# Fitting a minibinder to an M15 peptidase

A protein surface that mixes greasy side chains with polar groups sets a binder two tasks. It must cover the nonpolar parts closely, and it must give a hydrogen-bond partner to the polar groups it takes away from water. The site here, on an M15 peptidase from unclassified Microviridae, spreads that problem across helix, strand and loop.

The target sequence, which may be one domain of the protein: MEFFRYSEFQCKCGCGMLPQPFVMDNLDHIRRALRVPLVIHSGARCARHNARVGGALLSQHVKGRAVDIRWPEGHQSALLGLLQRNGVRGIGIYPTFVHADWREGPSAFWVRPEGART

The starting minibinder, 81 residues long: MKFLKEVTVNGKKYKLYEMELGDLIVVHARAEGEKDYGLIIMYYANNPPSDKELEELVKELANYYEKYGTPLPIFDKFPLQ

Predicted structure:
């Protein structure tokens, strides 16, 4: 992985859980194409940590298929385009970050102006 | 987000809200009573649709959702570069 350390994607509880490898590979590719640094706000969440932070029971972060990315200032549209072209089917727009997931099934798009948890 | 207006599609009211996102404007059209899901329209801030065009987009997206049960893929309508 060229642009990220694995620790940037790990569950914040410290258990060591990582997203599925394809998620991290996609983020490395997107970072390379975007040519500006990306800050990972959240990656994997184990079921215990997800419950503690009030995450949805069927959260894509628990499935290891999601990442929250801090908006790269001046590059928001470019990031969204790269996410969409790279198979992201779930997009949540928050004031300070975007939730991106590679969910199976129907696409989902939402906006949370008050910064609700993903 | 800033309230813009209401649009009625097939007897259902949608409240439209906008937010700035860098060079994009994001419009969220939420149906009355719906809290977590709505129709999303995005456009470059330097090329906004007219009010009439925005209403027609809301109608198109609402009809697509009612017919197929899923949102219209954003890339097909608003390809981002």
């Amino acid at each position: 992985m060229e642009f990220f350390r694995y620790s940037e994607f790990q569950c914040k509880c410290g258990c060591g859980m990582l997203p599925q490898p394809f998620v991290m590979d996609n983020l490395d590719h997107i970072r390379r194409a975007l040519r500006v640094p990306l800050v990972i706000h959240s990656g994997a969440r184990c079921a215990r940590h997800n419950a503690r932070v009030g995450g949805a029971l069927l959260s894509q972060h628990v499935k290891g298929r999601a990442v929250d990315i801090r908006w790269p200032e001046g590059h928001q549209s470019a990031l969204l385009g790269l996410l969409q072209r790279n198979g992201v089917r779930g997009i949540g727009i928050y004031p300070t970050f975007v939730h991106a997931d590679w969910r199976e099934g129907p696409s989902a798009f939402w906006v949370r102006p008050e910064g609700a948890r993903t | 987000m800033k309230f813009l207006k209401e649009v009625t599609v097939n007897g259902k009211k949608y409240k439209l809200y906008e937010m700035e996102l860098g060079d994009l404007i994001v419009v969220h059209a939420r149906a009355e009573g719906e809290k977590d899901y709505g129709l999303i329209i995005m456009y470059y801030a330097n090329n906004p649709p007219s009010d009439k065009e925005l209403e027609e987009l809301v109608k198109e997206l609402a009809n697509y959702y009612e017919k197929y049960g899923t949102p219209l893929p954003i890339f097909d309508k608003f390809p981002l570069q």

All the structures and outcomes below are computed, and only experiments could confirm them. Each design is made from the best one so far, the working design, and compared with it.

## M to Y at position 19, L to Q at position 24, L to V at position 80

What happens when two strand residues and a loop residue change together?

Prediction: The Y19, Q24 and V80 combination ranks lower and is dropped. Binder Y19 packs against target I93, V111 and P113, where methionine only grazes the first two, and binder Q24 stays against target S77. However, V80 loses the leucine's packing on target L80 and G81 and its backbone hydrogen bond to target R85. That loss may outweigh the gains, though the mutations cannot be judged separately.

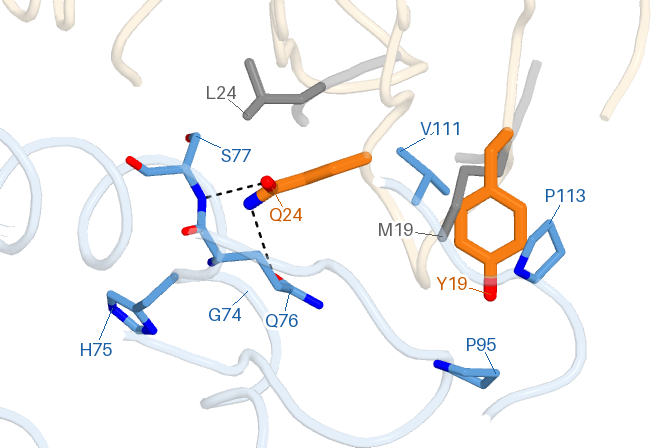
M to Y at position 19 and L to Q at position 24, with old side chains gray, new ones orange, and target residues including S77, V111 and P113 blue. Each close-up shows one of several predicted models, with close polar atoms joined by dashes; the description keeps to bonds found in a majority of the models.

## P to N at position 71

How does a flexible, polar residue compare with this loop proline?

Prediction: Asparagine is favored by the calculation and joins the working design. The proline rests on target S107 and F109, whereas N71 has no stable contact. Elsewhere, binder F75 gains target F109 and binder T70 leaves target P106. Freeing the backbone may let the loop settle differently, but the contacts give no clear reason.

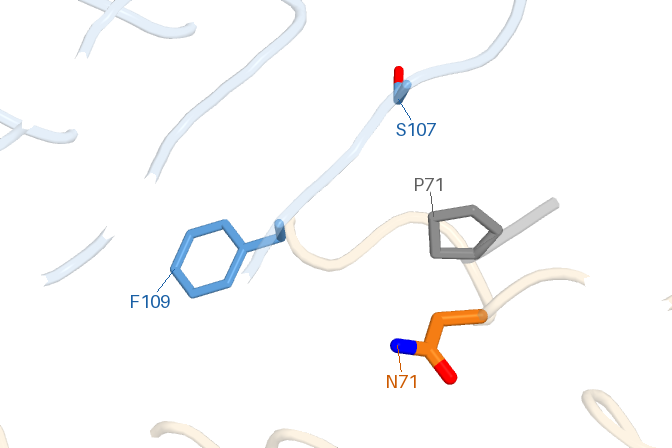
P to N at position 71, beside target S107 and F109.

## I to E at position 74, D to L at position 76, L to S at position 80

What comes of redistributing polar and nonpolar residues along the binder's tail?

Prediction: Together, E74, L76 and S80 are strongly disfavored, so the working design stands. Beforehand, binder I74 touches target F109, binder L80 touches target L80 and G81, and binder D76 has no lasting contact. The variant cannot be placed reliably on the target, so lost nonpolar packing is only a possible cause.

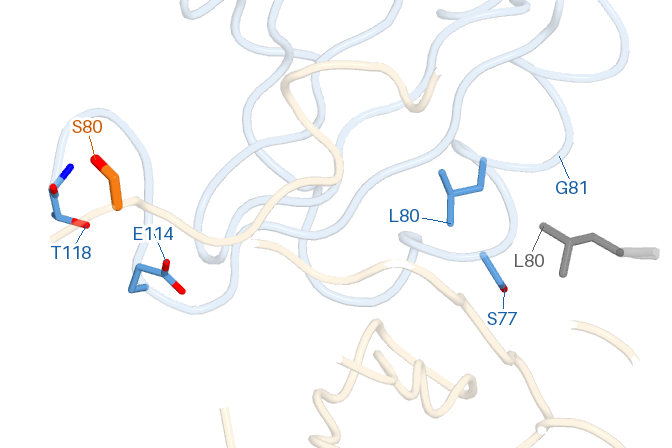
L to S at position 80, laid onto the earlier design's pose near target S77, L80 and G81.

## I to V at position 40

What difference does one carbon make on this strand?

Prediction: Valine is expected to hurt, and isoleucine stays. Both pack against target F109, W110 and V111, and the variant even adds a hydrogen bond from binder N71 to the target F109 backbone. The smaller side chain probably fills the same space less snugly.

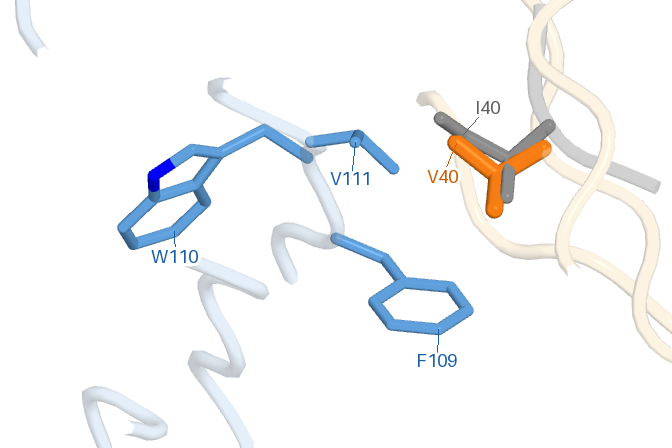
I to V at position 40, with target F109, W110 and V111.

## L to K at position 61, P to F at position 73, K to R at position 77

What follows from mutating three residues that have no steady contact with the target?

Prediction: The set of K61, F73 and R77 is predicted to stabilize the complex, and all three are carried forward. K61 and R77 remain out of steady contact. F73 packs against target L80, Q84, I91 and F109, and forms a backbone hydrogen bond to Q84. Among other shifts, binder I74 leaves target F109, and binder F75 leaves target Q84 and I91. A ring bridging the target's helix and strands is a plausible explanation, but this design does not isolate it.

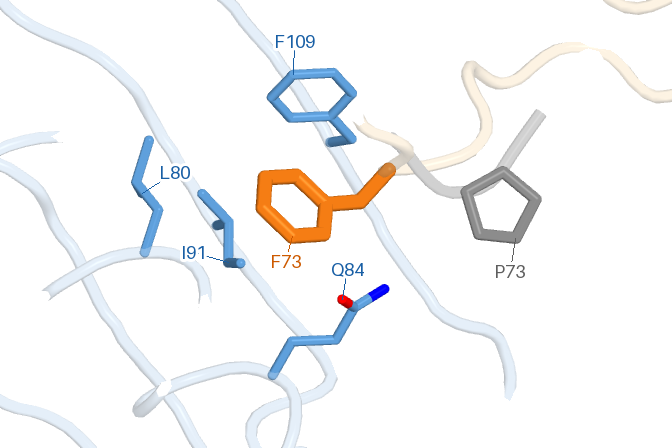
P to F at position 73, with the old binder laid onto the new pose beside target L80, Q84, I91 and F109.

## G to F at position 22

How does the design respond when a loop glycine acquires an aromatic ring?

Prediction: Phenylalanine here ranks far lower and is discarded. Glycine only brushes target Q76, while F22 packs on target W71 and Q76. But the binder shifts, with its L21 losing target W71 and its M1 and M19 losing target P113. The ring may displace existing packing, or the loop may need glycine's backbone freedom.

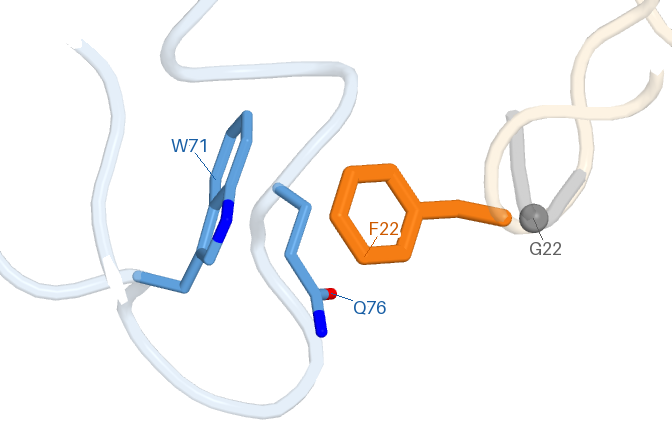
G to F at position 22, with the old binder laid onto the new pose near target W71 and Q76.

## D to Y at position 23

What if the neighboring aspartate becomes tyrosine?

Prediction: Y23 is predicted to be highly deleterious, so D23 remains. Aspartate hydrogen-bonds to both the side chain and the backbone of target S77. Tyrosine gives up those bonds and lies against target G74. A short carboxylate appears to suit this polar spot much better than a bulky ring.

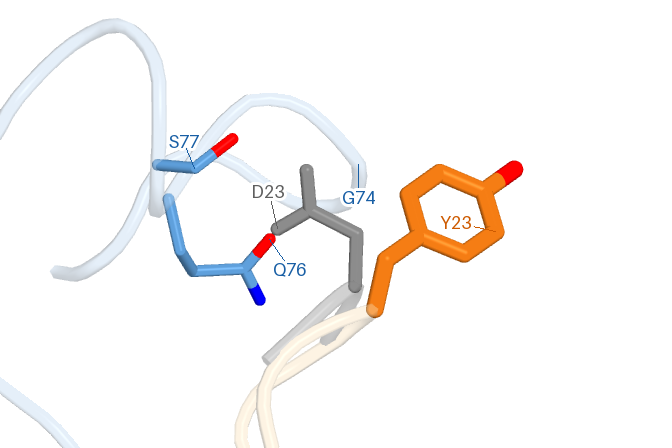
D to Y at position 23, with target G74, Q76 and S77.

## F to M at position 73

How does a flexible nonpolar chain compare with the ring?

Prediction: The calculation disfavors methionine, and it is not adopted. M73 keeps the backbone hydrogen bond to target Q84 and the packing on target Q84, I91 and F109, but misses target L80. Binder L21 also loses target I93. The broad, rigid ring probably fills this space more completely.

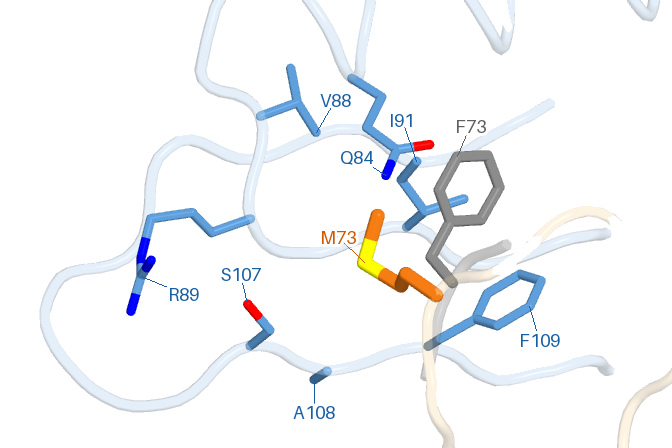
F to M at position 73, among target residues including Q84, I91 and F109.

## F to P at position 73

What happens if proline returns while binder K61 and R77 stay?

Prediction: The reversal is predicted to destabilize the complex, so F73 is retained. Proline loses all of the phenylalanine's contacts, although binder I74 regains target F109 and binder L80 meets target L80. Because only position 73 changes, this comparison supports a contribution from F73 itself to the earlier gain.

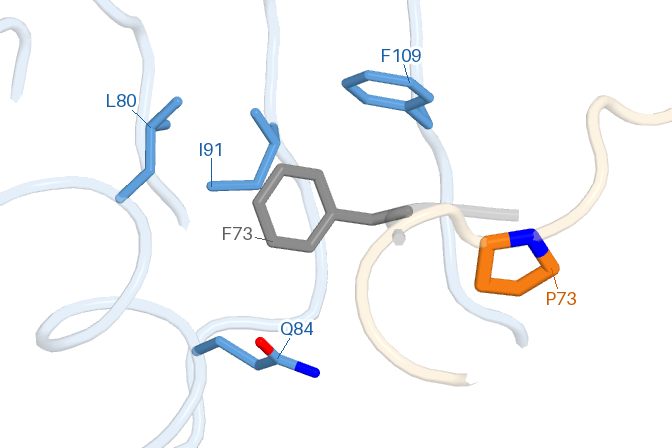
F to P at position 73, with target L80, Q84, I91 and F109.

## F to Q at position 75

What does an amide do in place of this loop's other phenylalanine?

Prediction: Glutamine ranks lower and is set aside. F75 packs against target G81, while Q75 only skims target G81, Q84 and R85. Glycine leaves an exposed patch on a helix, which a flat ring probably covers better than a mobile polar chain.

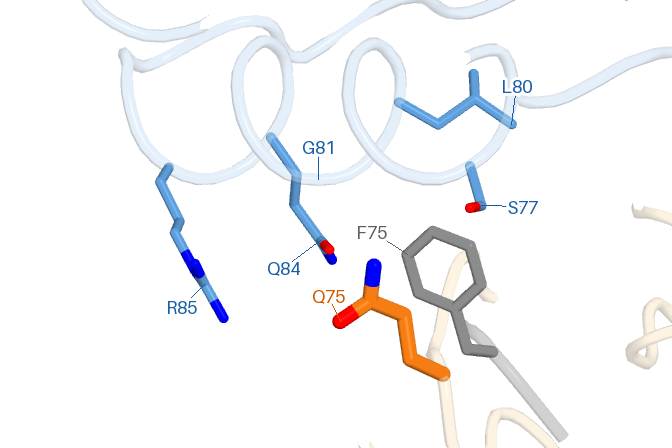
F to Q at position 75, near target G81, Q84 and R85.

## F to H at position 73

How does a smaller, polar ring fare here?

Prediction: Histidine is expected to hurt badly, and the working design is unchanged. Of the phenylalanine's contacts with target L80, Q84, I91 and F109, only a faint touch on F109 survives. Burying histidine's nitrogens in nonpolar surroundings may be costly, though the contacts do not explain why it fares worse than proline.

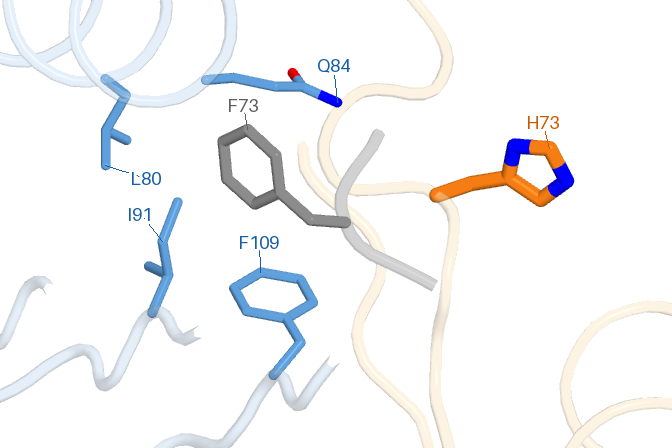
F to H at position 73, with target L80, Q84, I91 and F109.

## H to E at position 28

What is the effect of an acidic residue on this strand?

Prediction: Glutamate is predicted to be beneficial and enters the working design. Histidine packs on target V111 and P113, whereas E28 scarcely reaches V111. Binder M19 and Y37 also lose target P113, while binder M42 gains target F109. That same gain appears in disfavored designs too, so the contacts leave this result unexplained.

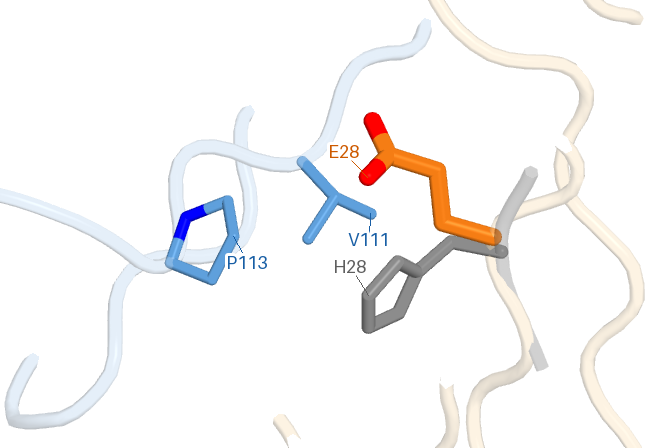
H to E at position 28, beside target V111 and P113.

## L to I at position 21, N to P at position 71, F to L at position 75

What results from two nonpolar swaps and a return to proline?

Prediction: The design with I21, P71 and L75 ranks far lower and is not kept. I21 adds target P95 to the leucine's contacts. P71 packs on target S107 and F109 but lacks the hydrogen bond that N71 now makes to the F109 backbone. L75 touches only target L80, where F75 also covers target S77 and G81. Binder D23 loses its bond to target S77 as well. Several of these losses could contribute.

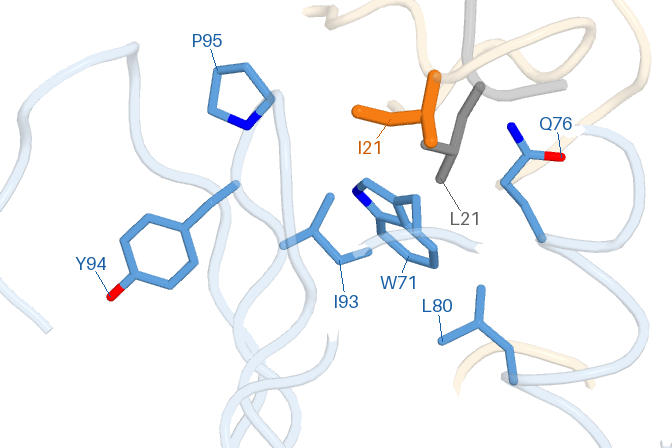
L to I at position 21, with target residues including W71, Q76, I93 and P95.

## F to N at position 75

What does a short amide do at this position?

Prediction: Asparagine is predicted to destabilize the complex greatly, so F75 stays. The ring's packing on target S77, L80 and G81 disappears, and nothing steady replaces it. Together with the glutamine result, this suggests that this face of the helix suits a large nonpolar partner.

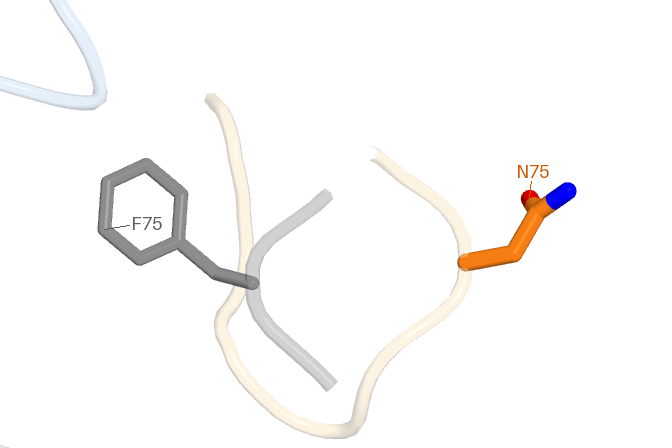
Close-up of F to N at binder position 75.

## L to M at position 72

How does a longer, unbranched side chain behave in this loop?

Prediction: M72 is disfavored by the calculation, and leucine remains. Leucine lightly touches target F109, while methionine packs on target S107. No other contacts change, and the reason for the drop is unclear.

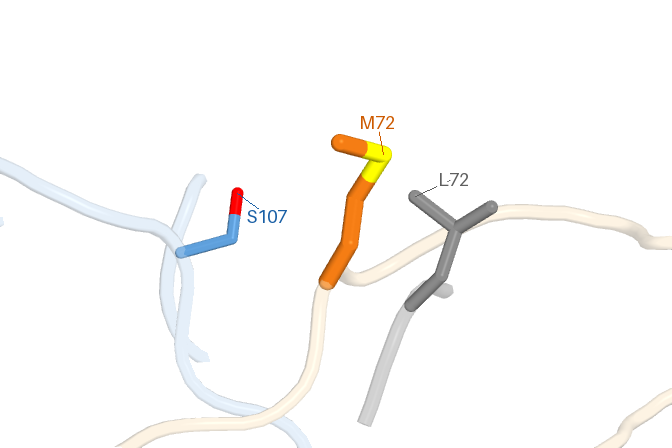
L to M at position 72, next to target S107.

## D to Q at position 23, M to V at position 42, F to M at position 73

What happens when three interface residues change at once?

Prediction: Combining Q23, V42 and M73 is expected to hurt severely, and none is carried forward. Q23 loses the hydrogen bond to target S77, V42 loses the packing on target L80 and F109, and M73 retains only packing on target Q84. A new bond from binder Y44 to target S77 apparently fails to compensate. M73 is disfavored even alone, but each mutation's share here is unknown.

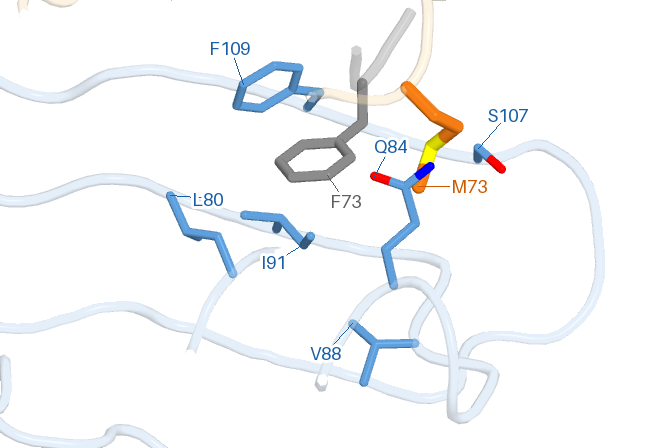
F to M at position 73, with target residues including L80, Q84, I91 and F109.

## The resulting design

The best design overall is the one formed by H to E at position 28: MKFLKEVTVNGKKYKLYEMELGDLIVVEARAEGEKDYGLIIMYYANNPPSDKELEELVKEKANYYEKYGTNLFIFDRFPLQ

It also carries L to K at position 61, P to N at position 71, P to F at position 73 and K to R at position 77. It ranks far higher than the start, and its interface is predicted with confidence.

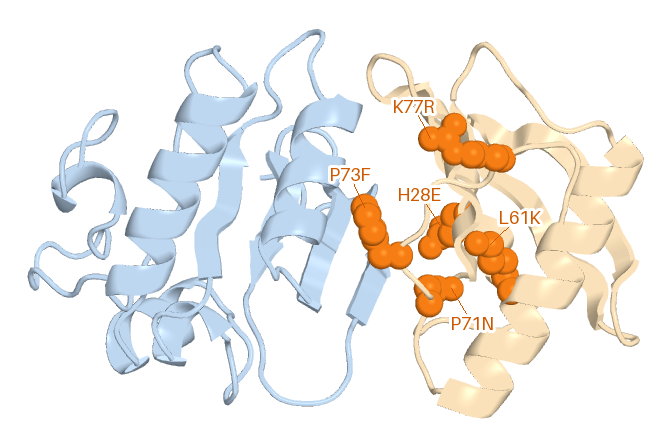
The whole final complex, with the target pale blue, the binder pale orange, and side chains that differ from the start as orange spheres.

## What this target wants from a binder

The predictions favor large nonpolar side chains across the target's helix and strands. Binder F73 spans target L80, Q84, I91 and F109, and outranks methionine, proline and histidine. Binder F75 covers target S77, L80 and G81, and outranks both amides. Against target F109, W110 and V111, binder I40 is preferred to valine. Binder M1, L21, L24, M42 and Y44 complete the modelled packing, though none is tested alone.

Among polar contacts, the calculation favors binder D23, which bonds to target S77, and binder N71, which in the final model bonds to the target F109 backbone. It also prefers binder E28 to histidine and binder L72 to methionine, for unclear reasons.

The predictions argue against bulky rings at binder positions 22 and 23, a shorter side chain at 40, and polar replacements at 73 and 75. They also caution against chasing contacts, since several designs touch new target residues and still rank lower.